# Designing an antibody Fv against the protease Prp

The target was Prp, a ribosomal processing cysteine protease from Bacillota.

Target sequence: MVKVKVERSHKEIVTIKIFDHAGYADAGQDLVCAGVSSISVGMMNALDLLVPETCIFQLKEAYVEIKTKQSNEKTLLLLEGMLVQLKTLQESYSSYITINDQEV

Starting Fv: VH: QVQLQQSGPRLVRPSQTLSLTCAISGDSITNDRLEWNWIRQSPSRGLEWLGYTFYYEDWYNDYAVSVKSRITVNPDTSRNQFTLQLNSVTPEDTALYYCARSNEFNAFDYWGQGTLVTVSS VL: QSALTQPASVSGSPGQSITISCTGTSSGPVFRNSRSWYQQHPDKAPKVLLYYVKDLASGVSSRFSGSKSGNTASLTISGLQAEDQADYHCSSLAYSDAYVFGGGTKLTVL

Structure prediction before any mutation:
């Protein structure tokens, strides 16, 4: 099951972690993992290009982390958009994706 | 103070397995903000990232495409160390091998002393 | 070839400033903000100078500075000293391999 952990401070996203495997199919054929990867890697590139120097990334096999360093309105909007995309994918694969969104 | 100490044989014959060990002091291999990497250096290819292991609730690995079919990086929590195994070596694998820690800013902030490994008959 | 391109060599005289470039290539996309720089003296392991383009590593002289323009990161060494003669490497987080290094730059202090 893909685990999405969103951490907020004063209602603003400060960290998104995405880890584990969906278990939908074997590696390389897992549509849920492919969908999650497309959203997360695509958004990492968008943040890196469009709002440079605002986020720190970790990109690893079955583990992705986006953490804010210097947040602004545009960065937060992109991160909320990422969360909307992940929730949209979860609607189709609710047994394979969990999203935990908490104030820290 | 963090220190990485390397050990392992310096001569390996073609088709055999290259095995190196990196012992960690001043830090824990299960520190979930850190990755434990192997990097090699040769005159023809410069510095080349090979792979890592890291811990976040479970162990994760990643490997460079160029060696992915032959490489394994294994943690050993009881000894606070990690190993490199590179199978089916050829003379092209002759290089200076480093272990290195990377941090959450994607920088290699501590390096081992280096081990020059020669692959020849 | 590497997804990061550096000049093979640069040179400068004591007291001058020099700049070493590190440009991402289309052959393997790399992140633009996860650039790090390393100094390597002969027979020594690399030592981190800068990370996240411009953040100075602990204990490193402020004579070392970093900047970025588009896909090119730059290391600048001001007040060049004899002990700055070394190899300089850049690295980045990458999408295919977790990390990539540039080919390295040999700095000669004249």
């Amino acid at each position: 099951m893909v685990k999405v952990k969103v951490e907020r401070s004063h209602k603003e996203i400060v960290t998104i972690k995405i880890f584990d495997h969906a278990g939908y199919a074997d590696a390389g054929q897992d549509l849920v993992c492919a969908g999650v990867s497309s959203i997360s890697v695509g958004m990492m590139n968008a943040l890196d290009l469009l709002v440079p120097e605002t986020c720190i990334f970790q990109l690893k096999e079955a583990y992705v982390e986006i953490k804010t360093k210097q947040s602004n309105e545009k960065t937060l909007l992109l991160l909320e958009g990422m969360l909307v995309q992940l929730k949209t994918l979860q609607e189709s694969y609710s047994s394979y994706i969990t999203i935990n969104d908490q104030e820290v | 103070q963090v220190q990485l100490q390397q050990s392992g044989p310096r001569l390996v014959r073609p088709s055999q397995t290259l095995s190196l060990t990196c012992a960690i002091s001043g830090d824990s291999i299960t520190n979930d903000r850190l990755e434990w990497n192997w990097i090699r250096q040769s005159p023809s290819r410069g510095l080349e990232w090979l792979g890592y292991t890291f811990y976040y609730e479970d162990w994760y690995n990643d490997y460079a495409v160029s060696v992915k079919s032959r490489i394994t990086v294994n943690p050993d929590t009881s000894r606070n160390q990690f190993t490199l195994q590179l199978n089916s070596v050829t003379p092209e694998d002759t290089a200076l091998y480093y272990c290195a820690r990377s941090n959450e800013f994607n920088a290699f902030d501590y390096w081992g002393q280096g081990t020059l490994v020669t692959v020849s008959s | 070839q590497s997804a990061l391109t550096q000049p093979a060599s640069v040179s400068g005289s004591p007291g001058q400033s020099i700049t070493i470039s590190c440009t991402g290539t289309s052959s393997g996309p790399v992140f633009r903000n996860s650039r790090s720089w390393y100094q390597q003296h002969p027979d020594k392991a690399p030592k981190v100078l800068l990370y996240y383009v411009k953040d100075l590593a602990s204990g490193v002289s402020s004579r070392f500075s970093g900047s970025k323009s588009g896909n090119t990161a730059s290391l600048t060494i001001s007040g060049l000293q004899a002990e700055d003669q070394a190899d300089y490497h850049c690295s980045s987080l990458a999408y295919s391999d977790a990390y990539v290094f540039g080919g390295g730059t040999k700095l000669t202090v004249l």

The site combined a helix face (V41, M44, N45, D48, L49), a strand running from C55 to K60, and neighbouring strands and loops. The starting light chain covered the helix and the beginning of that strand, while the heavy chain lay along the strand and reached across to target F19, D20 and Y63.

Numbering is sequential within each chain and follows no antibody scheme. Binder residues are labelled heavy-chain or light-chain, and all others belong to the target. All structures and binding outcomes here came from computation, not measurement.

## Trial 1

Heavy-chain E104T and light-chain N33S left predicted binding about the same, so the starting Fv remained the template, meaning the best design so far. The threonine gave up a salt bridge with K67 but also removed a negative charge near E65, effects that may have offset each other. The serine kept hydrogen bonds to D48 and the E53 backbone but no longer rested on P52, and light-chain K68 gained a salt bridge with E53.

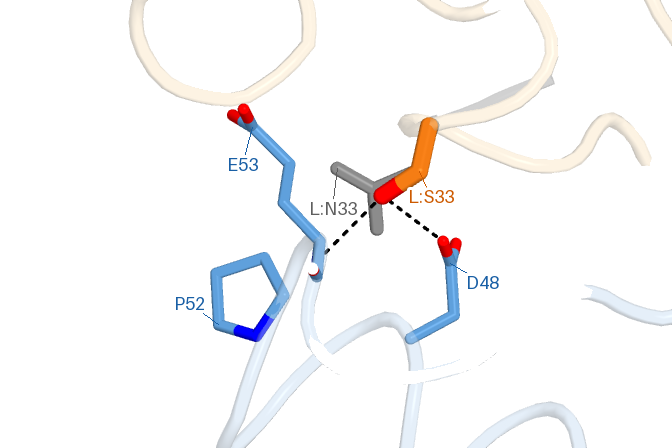
Light-chain N33S near D48, P52 and E53, with the old side chain gray, the new one orange and target residues blue. The close-ups each come from a single predicted structure, whose polar contacts are dashed; only those that persist from model to model count as bonds in the text.

## Trial 2

With heavy-chain Y56L and N61Y, the modelled interface deteriorated, and neither mutation was kept. In CDR-H2, the original tyrosine had lain against K17, F19 and Y63, whereas leucine reached only the last two. Heavy-chain position 61 only grazed E61 with either side chain. The smaller contact surface may have contributed, as may the loss of the salt bridge between heavy-chain E104 and target K67.

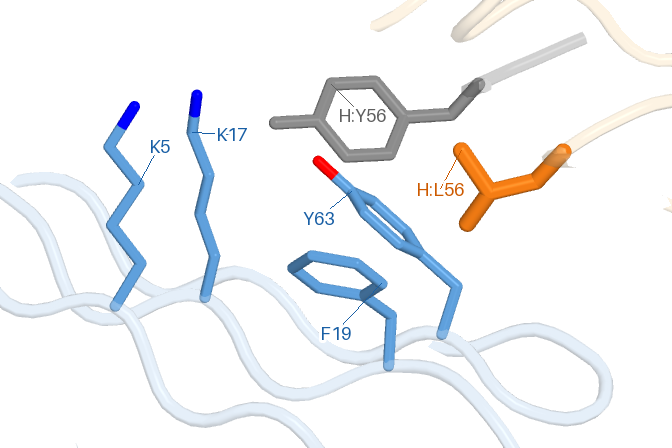
Heavy-chain Y56L beside target K5, K17, F19 and Y63.

## Trial 3

The design carrying heavy-chain Y60R and light-chain N33S was predicted to bind better and became the template. In CDR-H2, arginine replaced a hydrogen bond to D20 with a salt bridge, and packing on A62 with a hydrogen bond to its backbone. The serine behaved as in trial 1. Pairing a positive charge with D20 seemed the likelier cause, although the arginine was never tested alone.

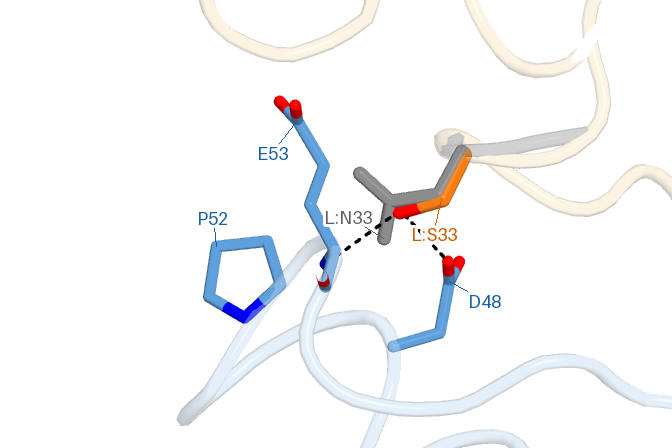
Light-chain N33S with target D48, P52 and E53.

## Trial 4

Heavy-chain R33K and E104G made little difference to the modelled interface, and the template stood. The CDR-H1 arginine had paired with E65 while sitting near the positive K17 and K67; lysine made no lasting contact, perhaps shedding attraction and repulsion together. In CDR-H3, glycine lost a backbone hydrogen bond to Q58.

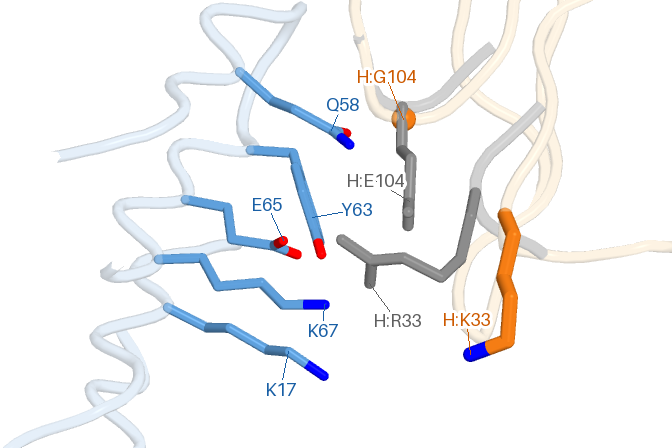
Heavy-chain R33K and E104G among target K17, Q58, Y63, E65 and K67.

## Trial 5

After heavy-chain F54Y and N106R, the Fv was predicted to bind far worse, and both were dropped. Tyrosine gained a hydrogen bond to the E61 backbone but lost the phenylalanine's contact with Y63. Arginine lay against Q58, giving up the asparagine's hydrogen bond to the F57 backbone. Light-chain contacts with N45, D48 and E53 were also lost, suggesting that the larger side chains disturbed the overall fit.

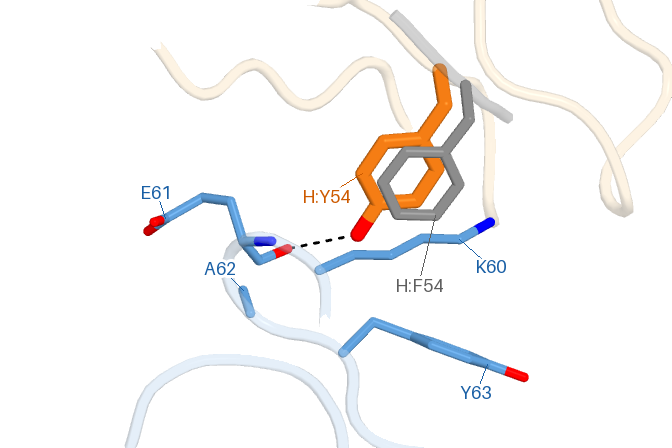
Heavy-chain F54Y next to target K60, E61, A62 and Y63.

## Trial 6

Heavy-chain F105H and light-chain R32F made the modelled interface deteriorate and were not kept. Histidine did not hold the hydrophobic contact with I56. In CDR-L1, phenylalanine preserved the backbone hydrogen bond to D48, but lost the arginine's salt bridge there, its hydrogen bond to N45 and its contact with L49. Either mutation could have been responsible.

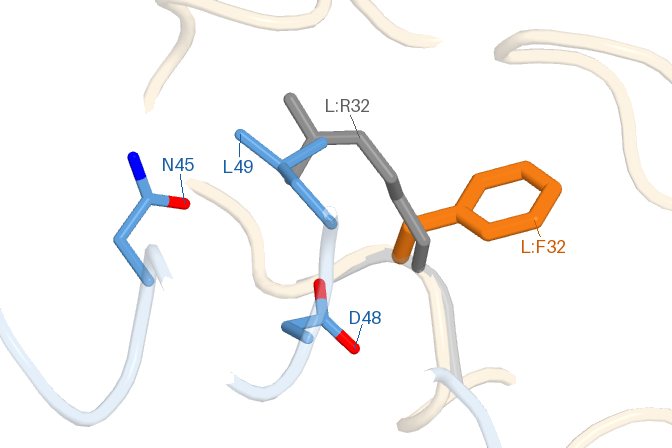
Light-chain R32F beside target N45, D48 and L49.

## Trial 7

Combining heavy-chain F54Y with light-chain F31Y gave a design predicted to bind far worse, so the template stayed. The heavy-chain tyrosine again traded Y63 for the E61 backbone. Light-chain F31 had nestled among target M44, D48, F57 and L59, and tyrosine there lost L59. An added hydroxyl may have suited neither of these largely nonpolar surroundings.

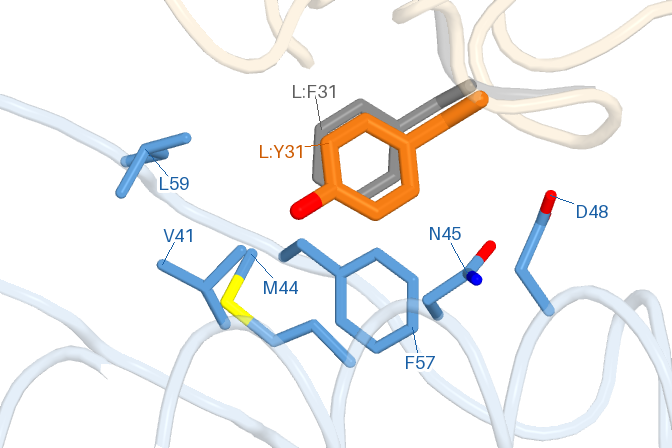
Light-chain F31Y among target V41, M44, N45, D48, F57 and L59.

## Trial 8

With heavy-chain F105Y and light-chain Y95F, the modelled interface improved, and both entered the template. The new CDR-H3 tyrosine kept a ring against I56. In CDR-L3, phenylalanine stayed against V41 and N45 but lost the hydrogen bond to N45 and the contact with L59. These contacts did not explain the gain.

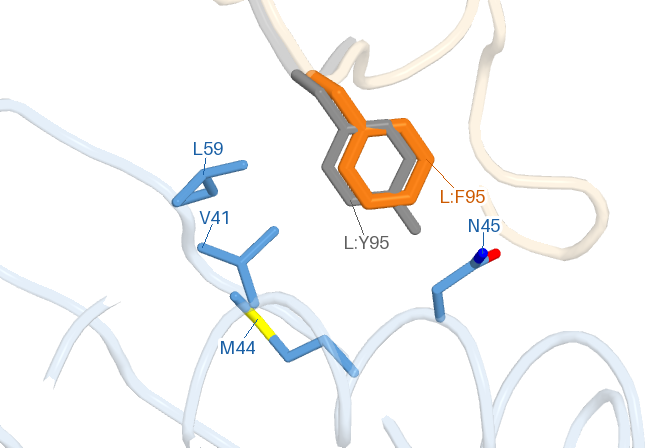
Light-chain Y95F with target V41, M44, N45 and L59.

## Trial 9

Heavy-chain N106R and light-chain S33R caused the modelled interface to deteriorate sharply and were discarded. The heavy-chain arginine again lost the hydrogen bond to the F57 backbone, this time placing its positive charge beside K60. The light-chain arginine formed a salt bridge with D48 at the expense of the serine's hydrogen bonds to D48 and E53. Short polar side chains probably fitted these positions better.

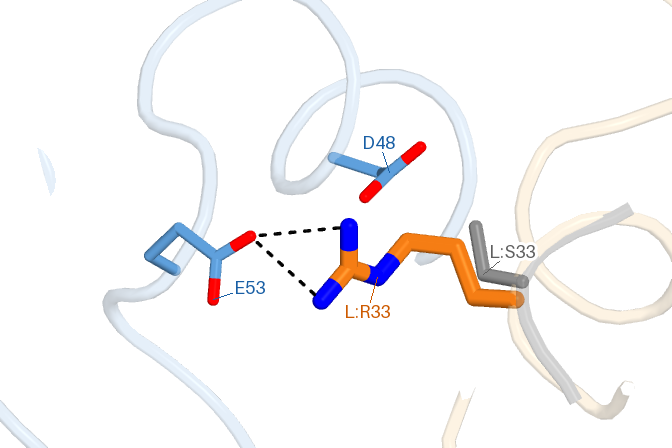
Light-chain S33R near target D48 and E53, with the old binder overlaid on the new pose.

## Trial 10

The variant with heavy-chain Y105S and N106M was predicted to bind worse and was set aside. Serine no longer reached I56, and methionine leaned on Q58 without bonding to the F57 backbone. Heavy-chain E104 also lost its backbone hydrogen bond to Q58. CDR-H3 appeared to have loosened its hold on the strand, which a new salt bridge from heavy-chain E57 to K3 did not make up for.

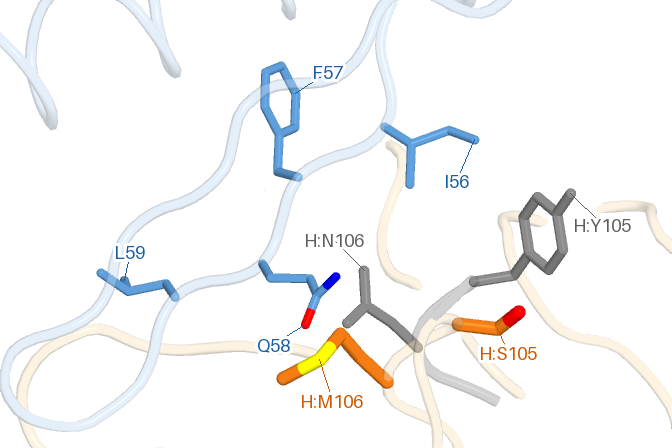
Heavy-chain Y105S and N106M along target I56, F57, Q58 and L59.

## Trial 11

Light-chain R32F and F95N produced an Fv predicted to bind far worse, leaving the template in place. As in trial 6, removing the arginine cost the salt bridge with D48 and the hydrogen bond to N45. Asparagine only brushed V41 and L59, where the ring had covered V41 and N45. Both mutations probably weakened the hold on the helix.

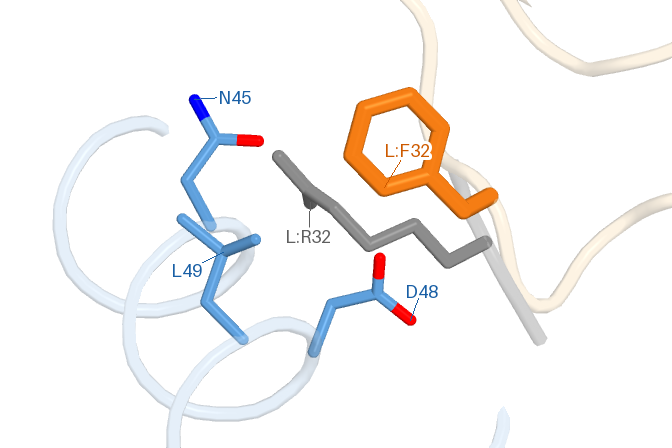
Light-chain R32F with target N45, D48 and L49.

## Trial 12

After heavy-chain E35S and N103D, the modelled interface improved greatly, and this design became the template. In CDR-H1, serine gave up the glutamate's packing and salt bridge with K60, which gained a hydrogen bond with light-chain Y99. The CDR-H3 aspartate just grazed Q58, where asparagine had made no stable contact. The smaller serine may have given K60 more room, but the contacts did not account for so large a gain, and neither mutation was tested alone.

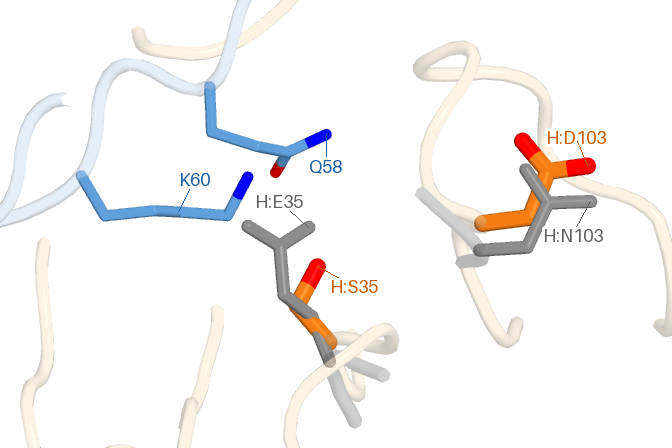
Heavy-chain E35S and N103D near target Q58 and K60.

## Trial 13

Heavy-chain D103Q and light-chain Y99D left predicted binding essentially unchanged and were not adopted. Glutamine, like aspartate, scarcely met Q58. The light-chain aspartate lost the tyrosine's hydrogen bond to K60, which suggested that this bond was not the main source of the previous gain.

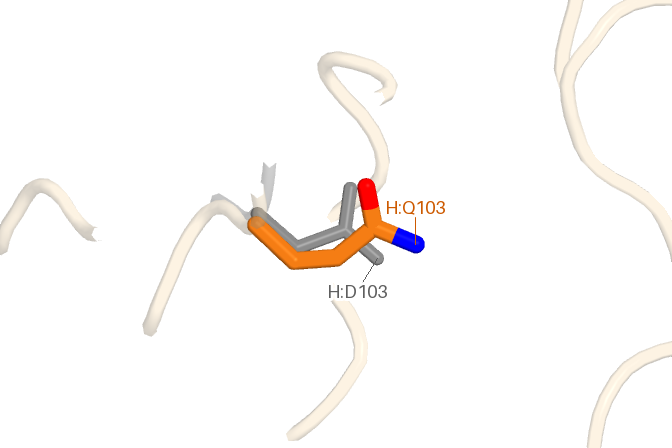
Heavy-chain D103Q, with no target residue close enough to draw.

## Trial 14

With heavy-chain R60F and light-chain Y52L, the design was predicted to bind worse, and the template was retained. Phenylalanine rested on E61 and A62 but could not form the salt bridge with D20. The CDR-L2 tyrosine had hydrogen-bonded to the backbones of E53 and C55 and lain against both residues, I56 and K69; leucine kept only I56. Lost polar contacts at either position could explain the decline.

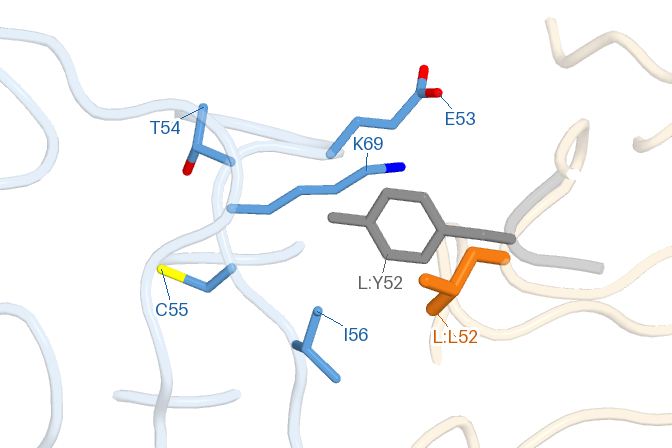
Light-chain Y52L beside target E53, T54, C55, I56 and K69.

## Trial 15

Following light-chain F31L and R32P, the modelled interface deteriorated, and neither was kept. Leucine retained D48 and F57 but fell short of M44 and L59. Proline, lacking both a charge and a backbone NH, lost the arginine's bonds to N45 and D48. Together they appeared to strip away much of CDR-L1's contact with the helix.

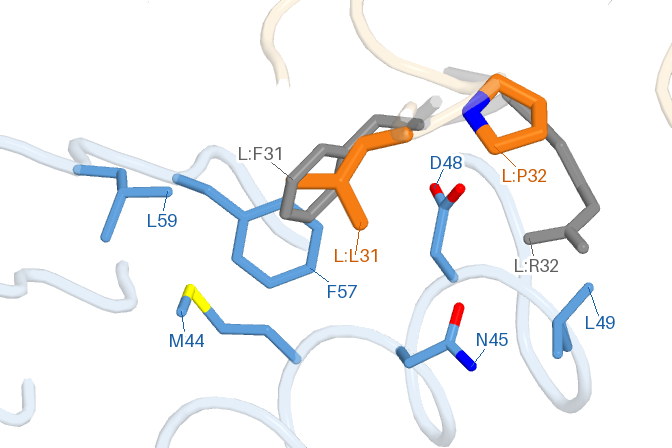
Light-chain F31L and R32P among target M44, N45, D48, L49, F57 and L59.

## The final design

The best design came from trial 12 and was predicted, with a confidently modelled interface, to bind far better than the starting Fv. It carried heavy-chain E35S, Y60R, N103D and F105Y, and light-chain N33S and Y95F.

Final Fv: VH: QVQLQQSGPRLVRPSQTLSLTCAISGDSITNDRLSWNWIRQSPSRGLEWLGYTFYYEDWRNDYAVSVKSRITVNPDTSRNQFTLQLNSVTPEDTALYYCARSDEYNAFDYWGQGTLVTVSS VL: QSALTQPASVSGSPGQSITISCTGTSSGPVFRSSRSWYQQHPDKAPKVLLYYVKDLASGVSSRFSGSKSGNTASLTISGLQAEDQADYHCSSLAFSDAYVFGGGTKLTVL

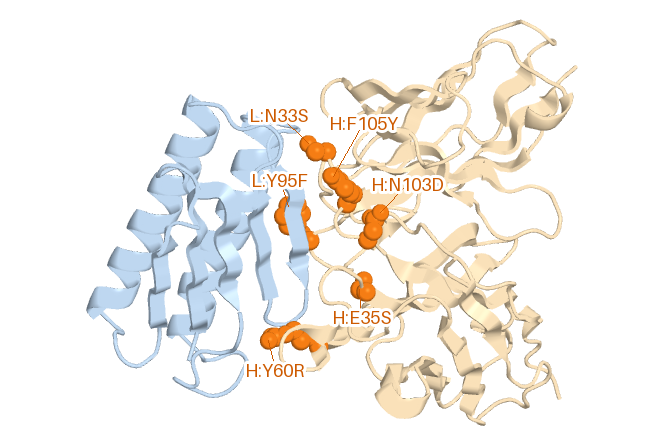
The final complex, with the target pale blue, the binder pale orange and the mutated side chains as orange spheres.

## What Prp wanted from a binder

Because mutations came in pairs, the preferences at single positions are inferences. Around the helix, the predictions favored phenylalanine at light-chain 31 and 95, arginine at light-chain 32 to pair with D48, and a small hydrogen-bonding serine or asparagine at light-chain 33.

Along the strand, they favored tyrosine at light-chain 52, tyrosine or phenylalanine at heavy-chain 105 over I56, and asparagine at heavy-chain 106 to meet the F57 backbone. Further on, they favored heavy-chain F54 and Y56 against target Y63, and arginine at heavy-chain 60 opposite D20. Heavy-chain S35 together with D103 was preferred even at the cost of a salt bridge, while heavy-chain 33 and 104 tolerated the changes tried.

The predictions went against designs that added a hydroxyl at heavy-chain 54 or light-chain 31, put long side chains at heavy-chain 106 or light-chain 33, shrank the aromatic rings packed against the target, or removed the arginines facing D20 and D48.